Target: the H15 domain-containing protein from Methanomassiliicoccales, sequence MTLGPTAFILEFVRTHSGVTSRQICDAYSEHLGHRCNHASMTTRLKMLSMQQRIVRGGMPGRYIYSGVKE
Starting design: a nanobody, with residues numbered sequentially along the chain, sequence QVQLVETGGGLVQAGGSLRLSCAASGSTSSIYVMGWFRQAPGKEREFVATIRWSGGSTYYADSVKGRFTISRDNGKNMVYLQMHSLKPEDTAIYYCAALVIIDRGVFRLKRYWGQGTQVTVSS

Predicted complex (target, then binder):
Amino acid sequence: MTLGPTAFILEFVRTHSGVTSRQICDAYSEHLGHRCNHASMTTRLKMLSMQQRIVRGGMPGRYIYSGVKE
Amino acid sequence: QVQLVETGGGLVQAGGSLRLSCAASGSTSSIYVMGWFRQAPGKEREFVATIRWSGGSTYYADSVKGRFTISRDNGKNMVYLQMHSLKPEDTAIYYCAALVIIDRGVFRLKRYWGQGTQVTVSS
């Protein structure tokens, strides 16, 4: 079963902390069986972070992402 | 541990204004972001607004943009939600939330919730 990008991101960061957009995109590419669009991934990561569904840390050019423990 | 207490909810007529407050206490030095969520009857809890604890940058749900303003008071550990031009659709329980850093090395955070405060907007 393949997950959509949001579901994949949420599950991935639940078990991986402090990951980069490249790491997430590479993992999603493996899940899909073809290359993930990195620009689309970064846009989605920003939106999820702003909505507090995931957390963005670090600095421009070196952002890291983590899940939120409930 | 962080405790959050919301105040300022109530009944207001459509077009009116209301200001919600959230007081944070406990281990507040590790708060990373604060925000507001709401839950209307029969609906899932939805994001409303967020503010970064450092720097104060904000972000809003499209449904409230231009009508609601989130802010914080330096030194008082308070977060506010100023609501203008209220609509019946804004009726909900409003929850304050905090994301708190629990492990800086691996960048791990935990969310804390307040008890909620009811906002009812009548026609």

The effect of every swap below, like the structures themselves, is inferred from a structure prediction model's confidence in the interface; nothing here has been measured.

## Trial 1: Leu109Phe

The swap is Leu109Phe, in CDR3 of the binder, and it is predicted to be neutral. The baseline stays as it is. Leu109 rests against the target's Val55 and pairs backbone to backbone with Lys69, and Phe109 keeps both contacts. Nearby, the binder's Phe107 also picks up the target's Gly18 and Tyr65. A likely reason for the small effect is that one hydrophobic side chain replaces another.

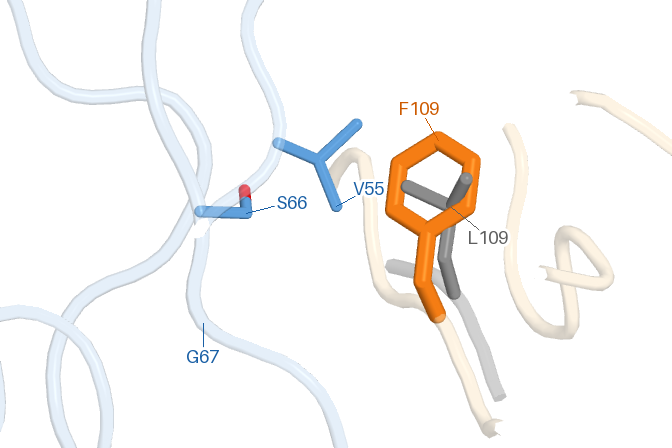
Close-up of Leu109Phe near the target's Val55, Ser66 and Gly67, with the old side chain in gray, the new one in orange and the target's residues in blue. Here and below, any dashes link polar atoms that lie close in one sampled model; some don't hold up in repeat predictions, and the text doesn't count them.

## Trial 2: Phe107Lys

Phe107Lys, also in CDR3, is predicted to be strongly deleterious, so the baseline is kept. Phe107 lies against the target's Val55, Arg56, Gly57, Ile64 and Ser66, and its backbone hydrogen-bonds to Ser66. With lysine, the model no longer places this residue with confidence. The probable cause is a charged, flexible chain standing where an aromatic ring had been covering a partly greasy surface.

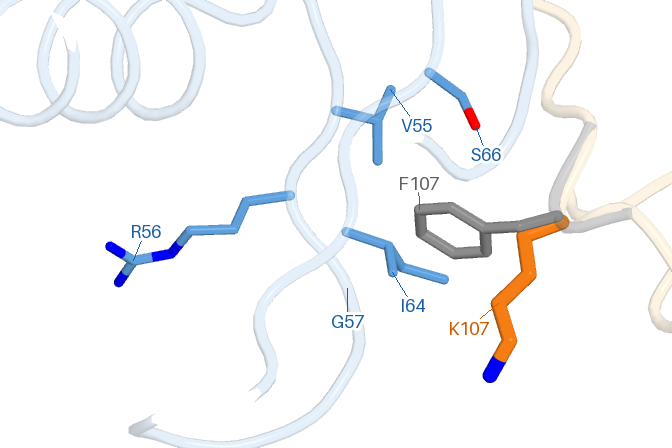
Close-up of Phe107Lys, laid onto the earlier design's pose, with the target's Val55, Arg56, Gly57, Ile64 and Ser66.

## Trial 3: Tyr32Leu/Val106Leu/Leu109Trp

This trial combines Tyr32Leu in CDR1 with Val106Leu and Leu109Trp in CDR3. The modelled interface deteriorates badly, and none of the three is carried forward. In the baseline, Tyr32 touches the target's Val55 and its side chain hydrogen-bonds to the backbone of Arg56. Val106 only grazes Ser17, Gly18 and Ser66, while Leu109 meets Val55 and pairs with the backbone of Lys69. None of the replacements is reliably placed. Leucine cannot make tyrosine's side-chain hydrogen bond, which may contribute, but the trial cannot say which swap does the harm.

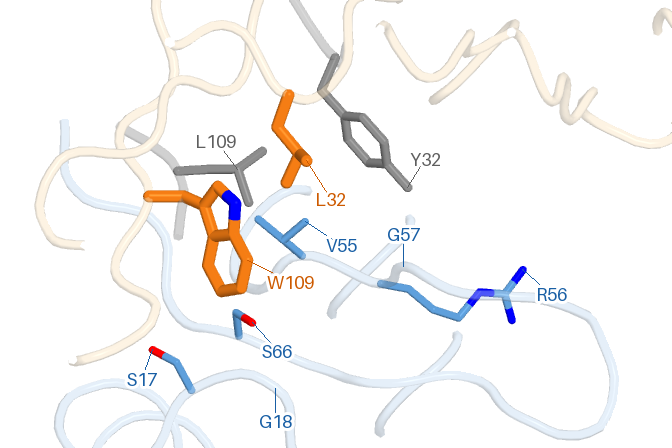
Close-up of Tyr32Leu and Leu109Trp, with the target's Ser17, Gly18, Val55, Arg56, Gly57 and Ser66.

## Trial 4: Arg111Tyr

With Arg111Tyr, in CDR3, the binder is predicted to bind more weakly, and the baseline stands. Arg111 does several jobs at once: it forms a salt bridge with the target's Glu70, its side chain hydrogen-bonds to the backbone of Gln52, it lies against Val68 and Glu70, and its own backbone pairs with that of Lys69. The model gives Tyr111 no dependable position. Tyrosine has no positive charge to offer Glu70, which probably accounts for at least part of the loss.

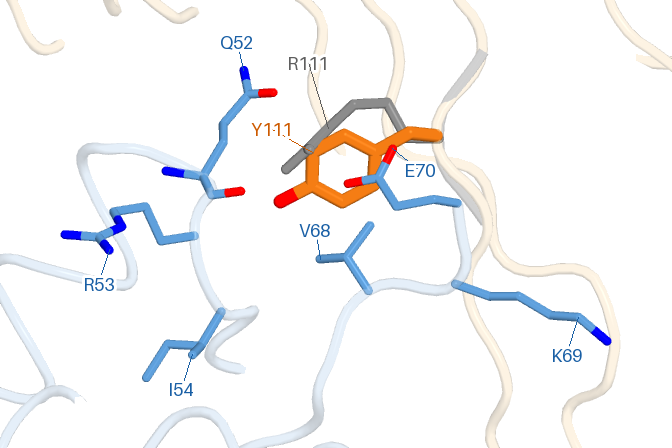
Close-up of Arg111Tyr, laid onto the earlier design's pose, with the target's Gln52, Arg53, Ile54, Val68, Lys69 and Glu70.

## Trial 5: Val106Thr

Val106Thr, in CDR3, leaves predicted affinity essentially unchanged, and the baseline remains. Both the old valine and the new threonine make only marginal contact with the target's Ser17, Gly18 and Ser66. The two side chains are close in size, and at the rim of the interface the added hydroxyl seems to matter little.

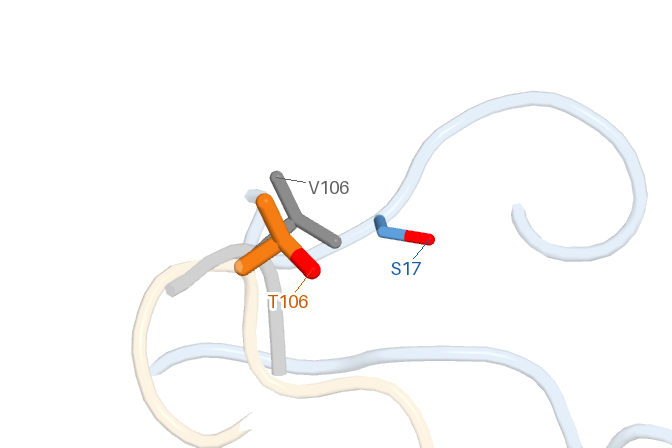
Close-up of Val106Thr beside the target's Ser17.

## Trial 6: Thr50Asp/Tyr59Trp/Arg111Tyr

Here Thr50Asp and Tyr59Trp, both in CDR2, join Arg111Tyr in CDR3. The combination is predicted to bind far more weakly and is dropped. Thr50 touches the target's Gln52 and hydrogen-bonds to it, Tyr59 covers Met47 and Met50, and Arg111 holds Glu70, Gln52, Val68 and Lys69 as before. All three replacements lack a trustworthy placement. Arg111Tyr alone costs less than this, so the CDR2 swaps, singly or together, probably add to the damage; how it divides between them is unresolved.

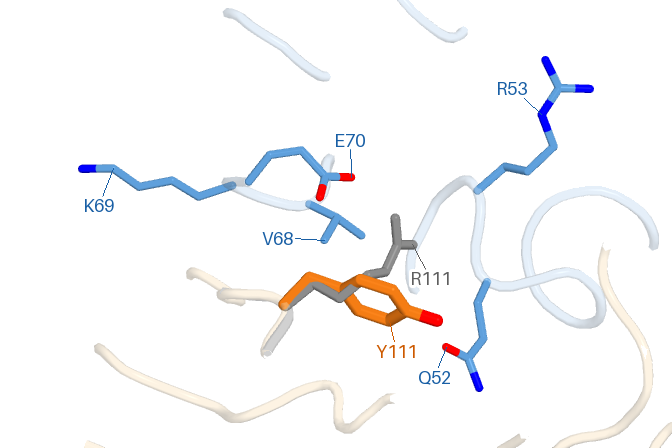
Close-up of Arg111Tyr from this combination, laid onto the earlier design's pose, with the target's Gln52, Arg53, Val68, Lys69 and Glu70.

## Trial 7: Val33Tyr/Leu109Met/Arg111Tyr

Val33Tyr in CDR1 is tried with Leu109Met and Arg111Tyr in CDR3. Together they are predicted to be severely deleterious, and the baseline is unchanged. Val33 sits against the target's Gln52, Leu109 against Val55, and Arg111 again supplies the salt bridge to Glu70. The model settles on no firm position for any of the new residues. Losing the arginine's charge is again a plausible part of the problem, but the drop exceeds that of Arg111Tyr alone, and the extra cannot be pinned on either partner.

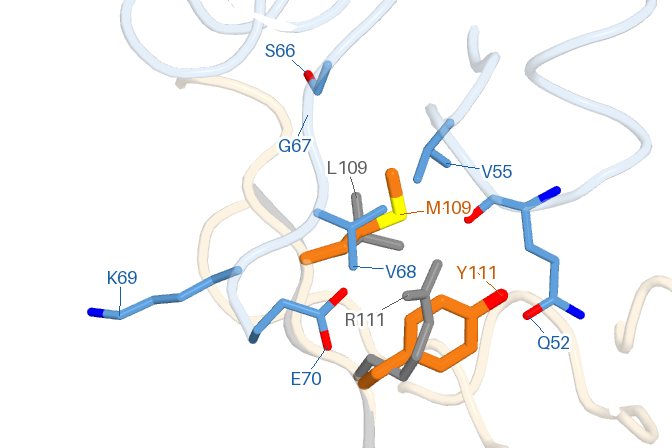
Close-up of Leu109Met and Arg111Tyr, laid onto the earlier design's pose, with the target's Gln52, Val55, Ser66, Gly67, Val68, Lys69 and Glu70.

## Trial 8: Arg52Gln/Leu109Phe/Lys110Glu

Three swaps are made: Arg52Gln in CDR2, and Leu109Phe and Lys110Glu in CDR3. The modelled interface improves, and all three pass into the new baseline. Residue 52 has no steady contact with the target before or after. Phe109 keeps the contact with Val55 and the backbone pairing with Lys69, and Phe107 again reaches Gly18 and Tyr65. Residue 110 lies against Lys69 in both versions, so a like-charged neighbor becomes an oppositely charged one, a plausible source of the gain. Leu109Phe alone was neutral in the starting design, but the separate effects of the other two swaps are unknown.

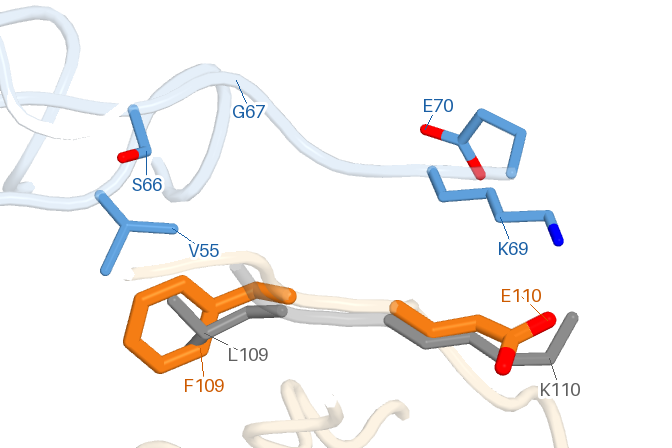
Close-up of Leu109Phe and Lys110Glu, with the target's Val55, Ser66, Gly67, Lys69 and Glu70.

## Trial 9: Leu99Ile

Leu99Ile, in CDR3, is predicted to be beneficial and is carried into the baseline. Leu99 touches the target's Gln52 and Val68; Ile99 keeps both and adds Val55. Phe109 also gains contact with Ser66. The two side chains are equally greasy and differ only in where they branch, so the improvement probably reflects a better fit of shape.

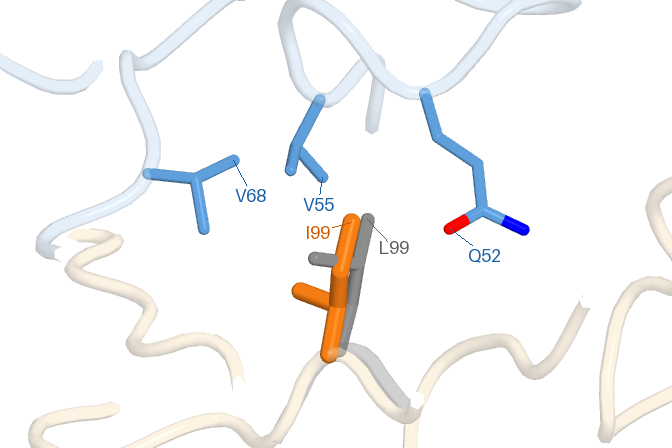
Close-up of Leu99Ile, with the target's Gln52, Val55 and Val68.

## Trial 10: Phe107Asn/Phe109Gly/Arg111Asn

Three CDR3 residues change together: Phe107Asn, Phe109Gly and Arg111Asn. Predicted affinity falls sharply, and the baseline is retained. The binder now docks differently. Asn107 hydrogen-bonds to the target's Ser40, and its backbone to Thr43; the backbone of Gly109 bonds to Thr43 and Lys46; Asn111 merely brushes Lys46. Gone are the contacts of both aromatic rings and the salt bridge to Glu70. Removing so much hydrophobic surface and charge together likely leaves little to hold the original pose, though no single swap can be blamed.

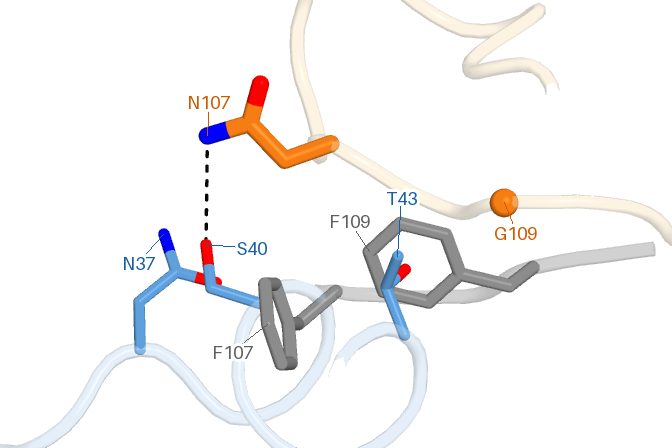
Close-up of Phe107Asn and Phe109Gly, with the old binder laid onto the new pose and the target's Asn37, Ser40 and Thr43.

## Trial 11: Val106Ala/Phe107Leu/Arg111His

The swaps are Val106Ala, Phe107Leu and Arg111His, all in CDR3. This version is predicted to bind far more weakly, so the baseline holds. Val106 makes only slight contact with the target's Ser17 and Gly18, whereas Phe107 spans Gly18, Val55, Arg56, Gly57, Ile64, Tyr65 and Ser66, and Arg111 pairs with Glu70. None of the new side chains is confidently positioned. Leucine is greasy but smaller than phenylalanine and has no ring, which may leave part of that surface uncovered; the share owed to each swap stays open.

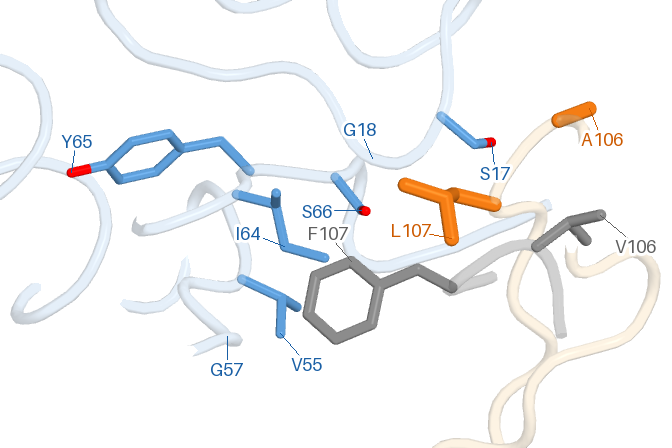
Close-up of Val106Ala and Phe107Leu, with the target's Ser17, Gly18, Val55, Gly57, Ile64, Tyr65 and Ser66.

## Trial 12: Thr50Arg

Thr50Arg, in CDR2, is predicted to be strongly deleterious, and the baseline stays. Thr50 both touches the target's Gln52 and hydrogen-bonds to it; Arg50 keeps the touch but loses the bond. Around it, Met34's backbone bond to Gln52 and Phe37's contact with the same residue also disappear, while Trp113 gains a hydrogen bond to Glu70. The much larger arginine probably crowds the neighbors that converge on Gln52.

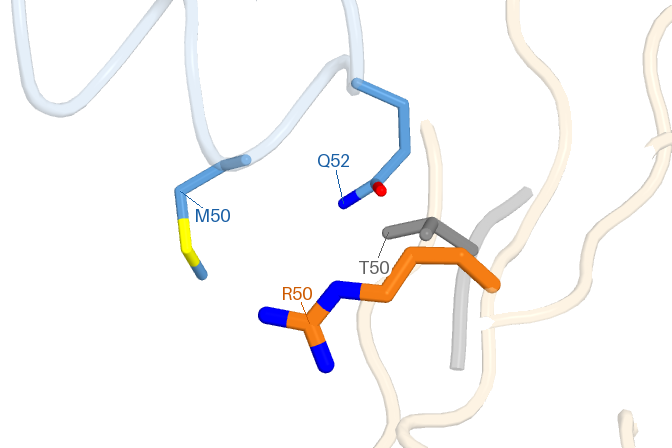
Close-up of Thr50Arg, with the target's Met50 and Gln52.

## Trial 13: Met34Leu

Met34Leu, in CDR1, makes the modelled interface much worse and is not kept. The backbone hydrogen bond from residue 34 to the target's Gln52 survives. What changes is at Phe107, whose backbone bond moves from Ser66 to Ser17. The two side chains differ in shape, which might disturb the packing nearby, but the contacts don't really explain so large a drop.

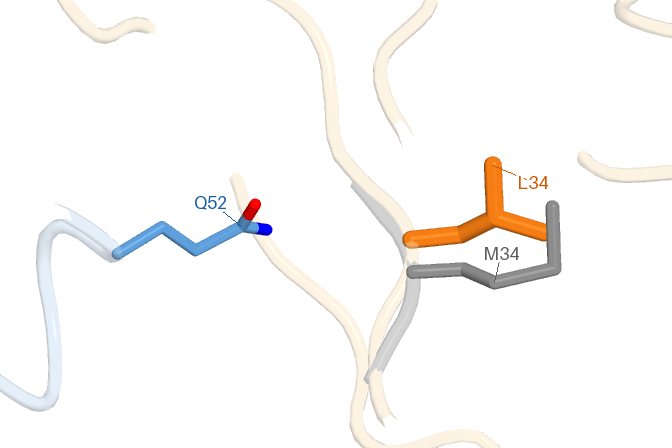
Close-up of Met34Leu, with the target's Gln52.

## Trial 14: Ile99Gln

For Ile99Gln, in CDR3, predicted affinity decreases greatly, and the baseline keeps its isoleucine. Ile99 nestles against the target's Gln52, Val55 and Val68. Gln99 has no clear modelled position. A polar amide is a poor match for two valines, which is the likeliest reason.

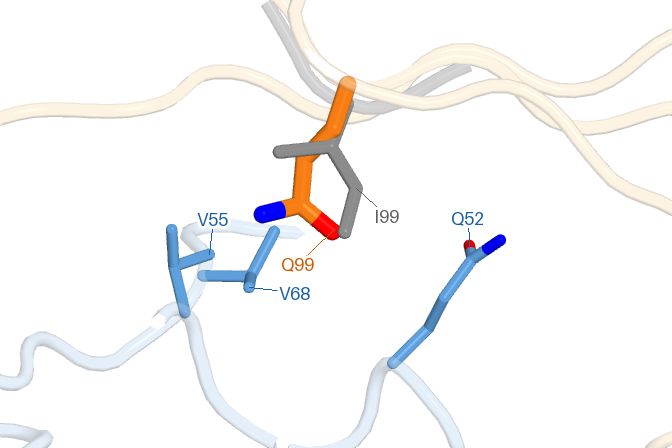
Close-up of Ile99Gln, laid onto the earlier design's pose, with the target's Gln52, Val55 and Val68.

## Trial 15: Tyr59Gly

Tyr59Gly, in CDR2, is predicted to bind more tightly, and it joins the baseline. Tyr59 covers the target's Met50, while Gly59 only skims it. In exchange, the binder's Phe47 and Thr50 both come into contact with Met50. Removing the bulky side chain probably makes room for them.

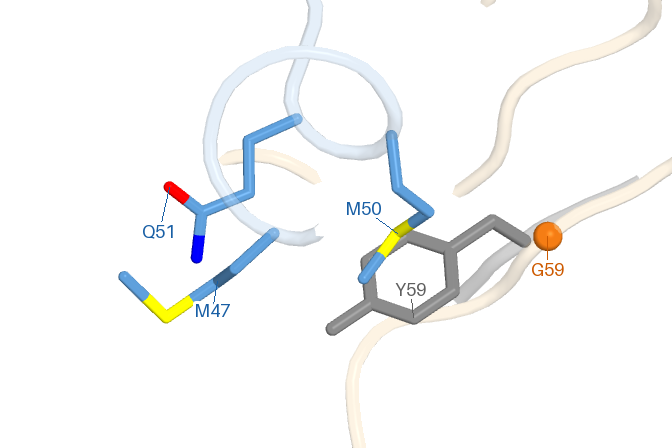
Close-up of Tyr59Gly, with the target's Met47, Met50 and Gln51.

## Trial 16: Gly59Asn

Gly59Asn revisits the same CDR2 position and is predicted to be highly deleterious; glycine stays in the baseline. Asn59 makes fuller contact with the target's Met50 than Gly59 does, but Thr50 loses its own contact there. The new side chain may be taking up space that Thr50 was using, though this one exchange seems too small to explain the whole fall.

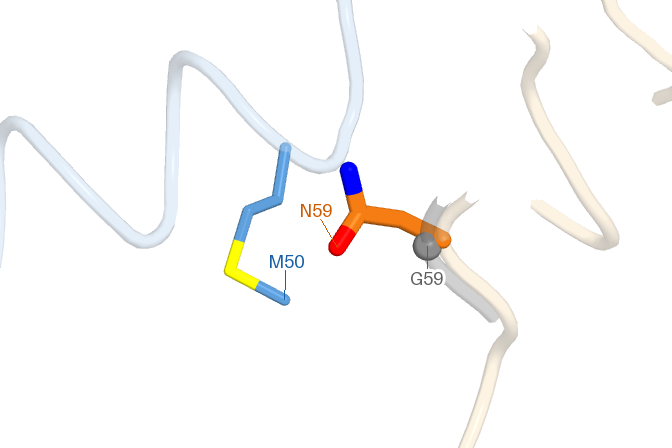
Close-up of Gly59Asn, with the target's Met50.

## Trial 17: Gly35Ala

Gly35Ala, in CDR1, is predicted to weaken binding, and the baseline is left alone. Gly35 lies at the margin of the target's Gln52. Ala35 presses on it more fully, and Phe47 reaches it too, yet Met34's backbone bond to Gln52 and Thr50's contact with Met50 are lost. Even one extra methyl group may be too much in this tight spot.

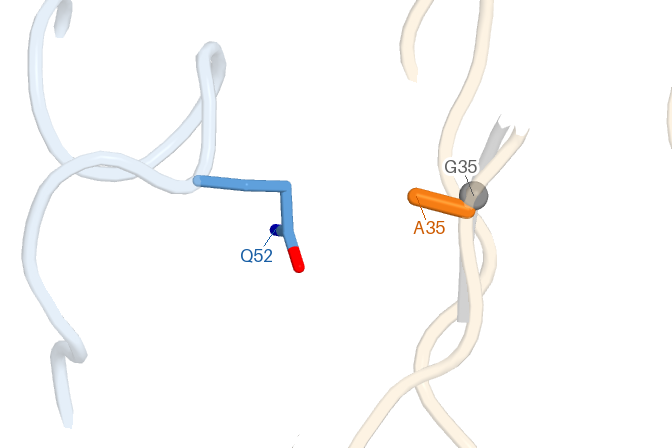
Close-up of Gly35Ala, with the target's Gln52.

## The design at the end of the run

The best design is the baseline from Trial 15, carrying Arg52Gln, Leu99Ile, Leu109Phe, Lys110Glu and Tyr59Gly. It is predicted to bind far more tightly than the starting nanobody.

Final design, sequence QVQLVETGGGLVQAGGSLRLSCAASGSTSSIYVMGWFRQAPGKEREFVATIQWSGGSTGYADSVKGRFTISRDNGKNMVYLQMHSLKPEDTAIYYCAAIVIIDRGVFRFERYWGQGTQVTVSS

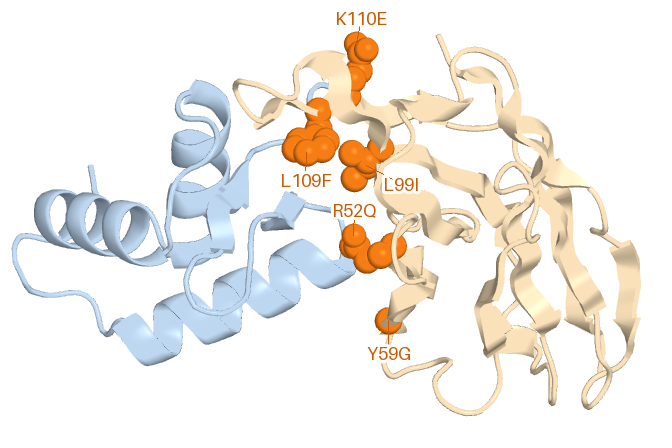
The whole final complex, with the target in pale blue, the binder in pale orange and the side chains that differ from the start as orange spheres.

## What this target wants from a binder

The predictions favor a CDR3 that is greasy in the middle and charged at one end. Position 107 wants phenylalanine against the target's Gly57 and Ile64: lysine alone fails badly, and leucine and asparagine appear only in failed combinations. Position 99 wants a branched aliphatic side chain facing Val55 and Val68, with isoleucine ahead of leucine and glutamine far behind. Position 109 accepts leucine or phenylalanine.

Arginine at 111 pairs with Glu70, and every version without it does worse, though only tyrosine was tested alone. Glutamate at 110 suits neighboring Lys69, but its benefit was never separated from that of the swaps made with it.

Around Gln52 and Met50, the predictions favor compactness: threonine at 50, glycine at 35 and glycine at 59. Methionine at 34 is best left alone, even though the reason is unclear. Tyrosine at 32 and valine at 33 make useful-looking contacts, but they changed only in failed combinations, so their importance is less certain. Position 106, at the rim, tolerates valine or threonine.

The things to avoid are polar or charged side chains facing the valines and Ile64, loss of the positive charge opposite Glu70, and added bulk where the binder closes around Gln52.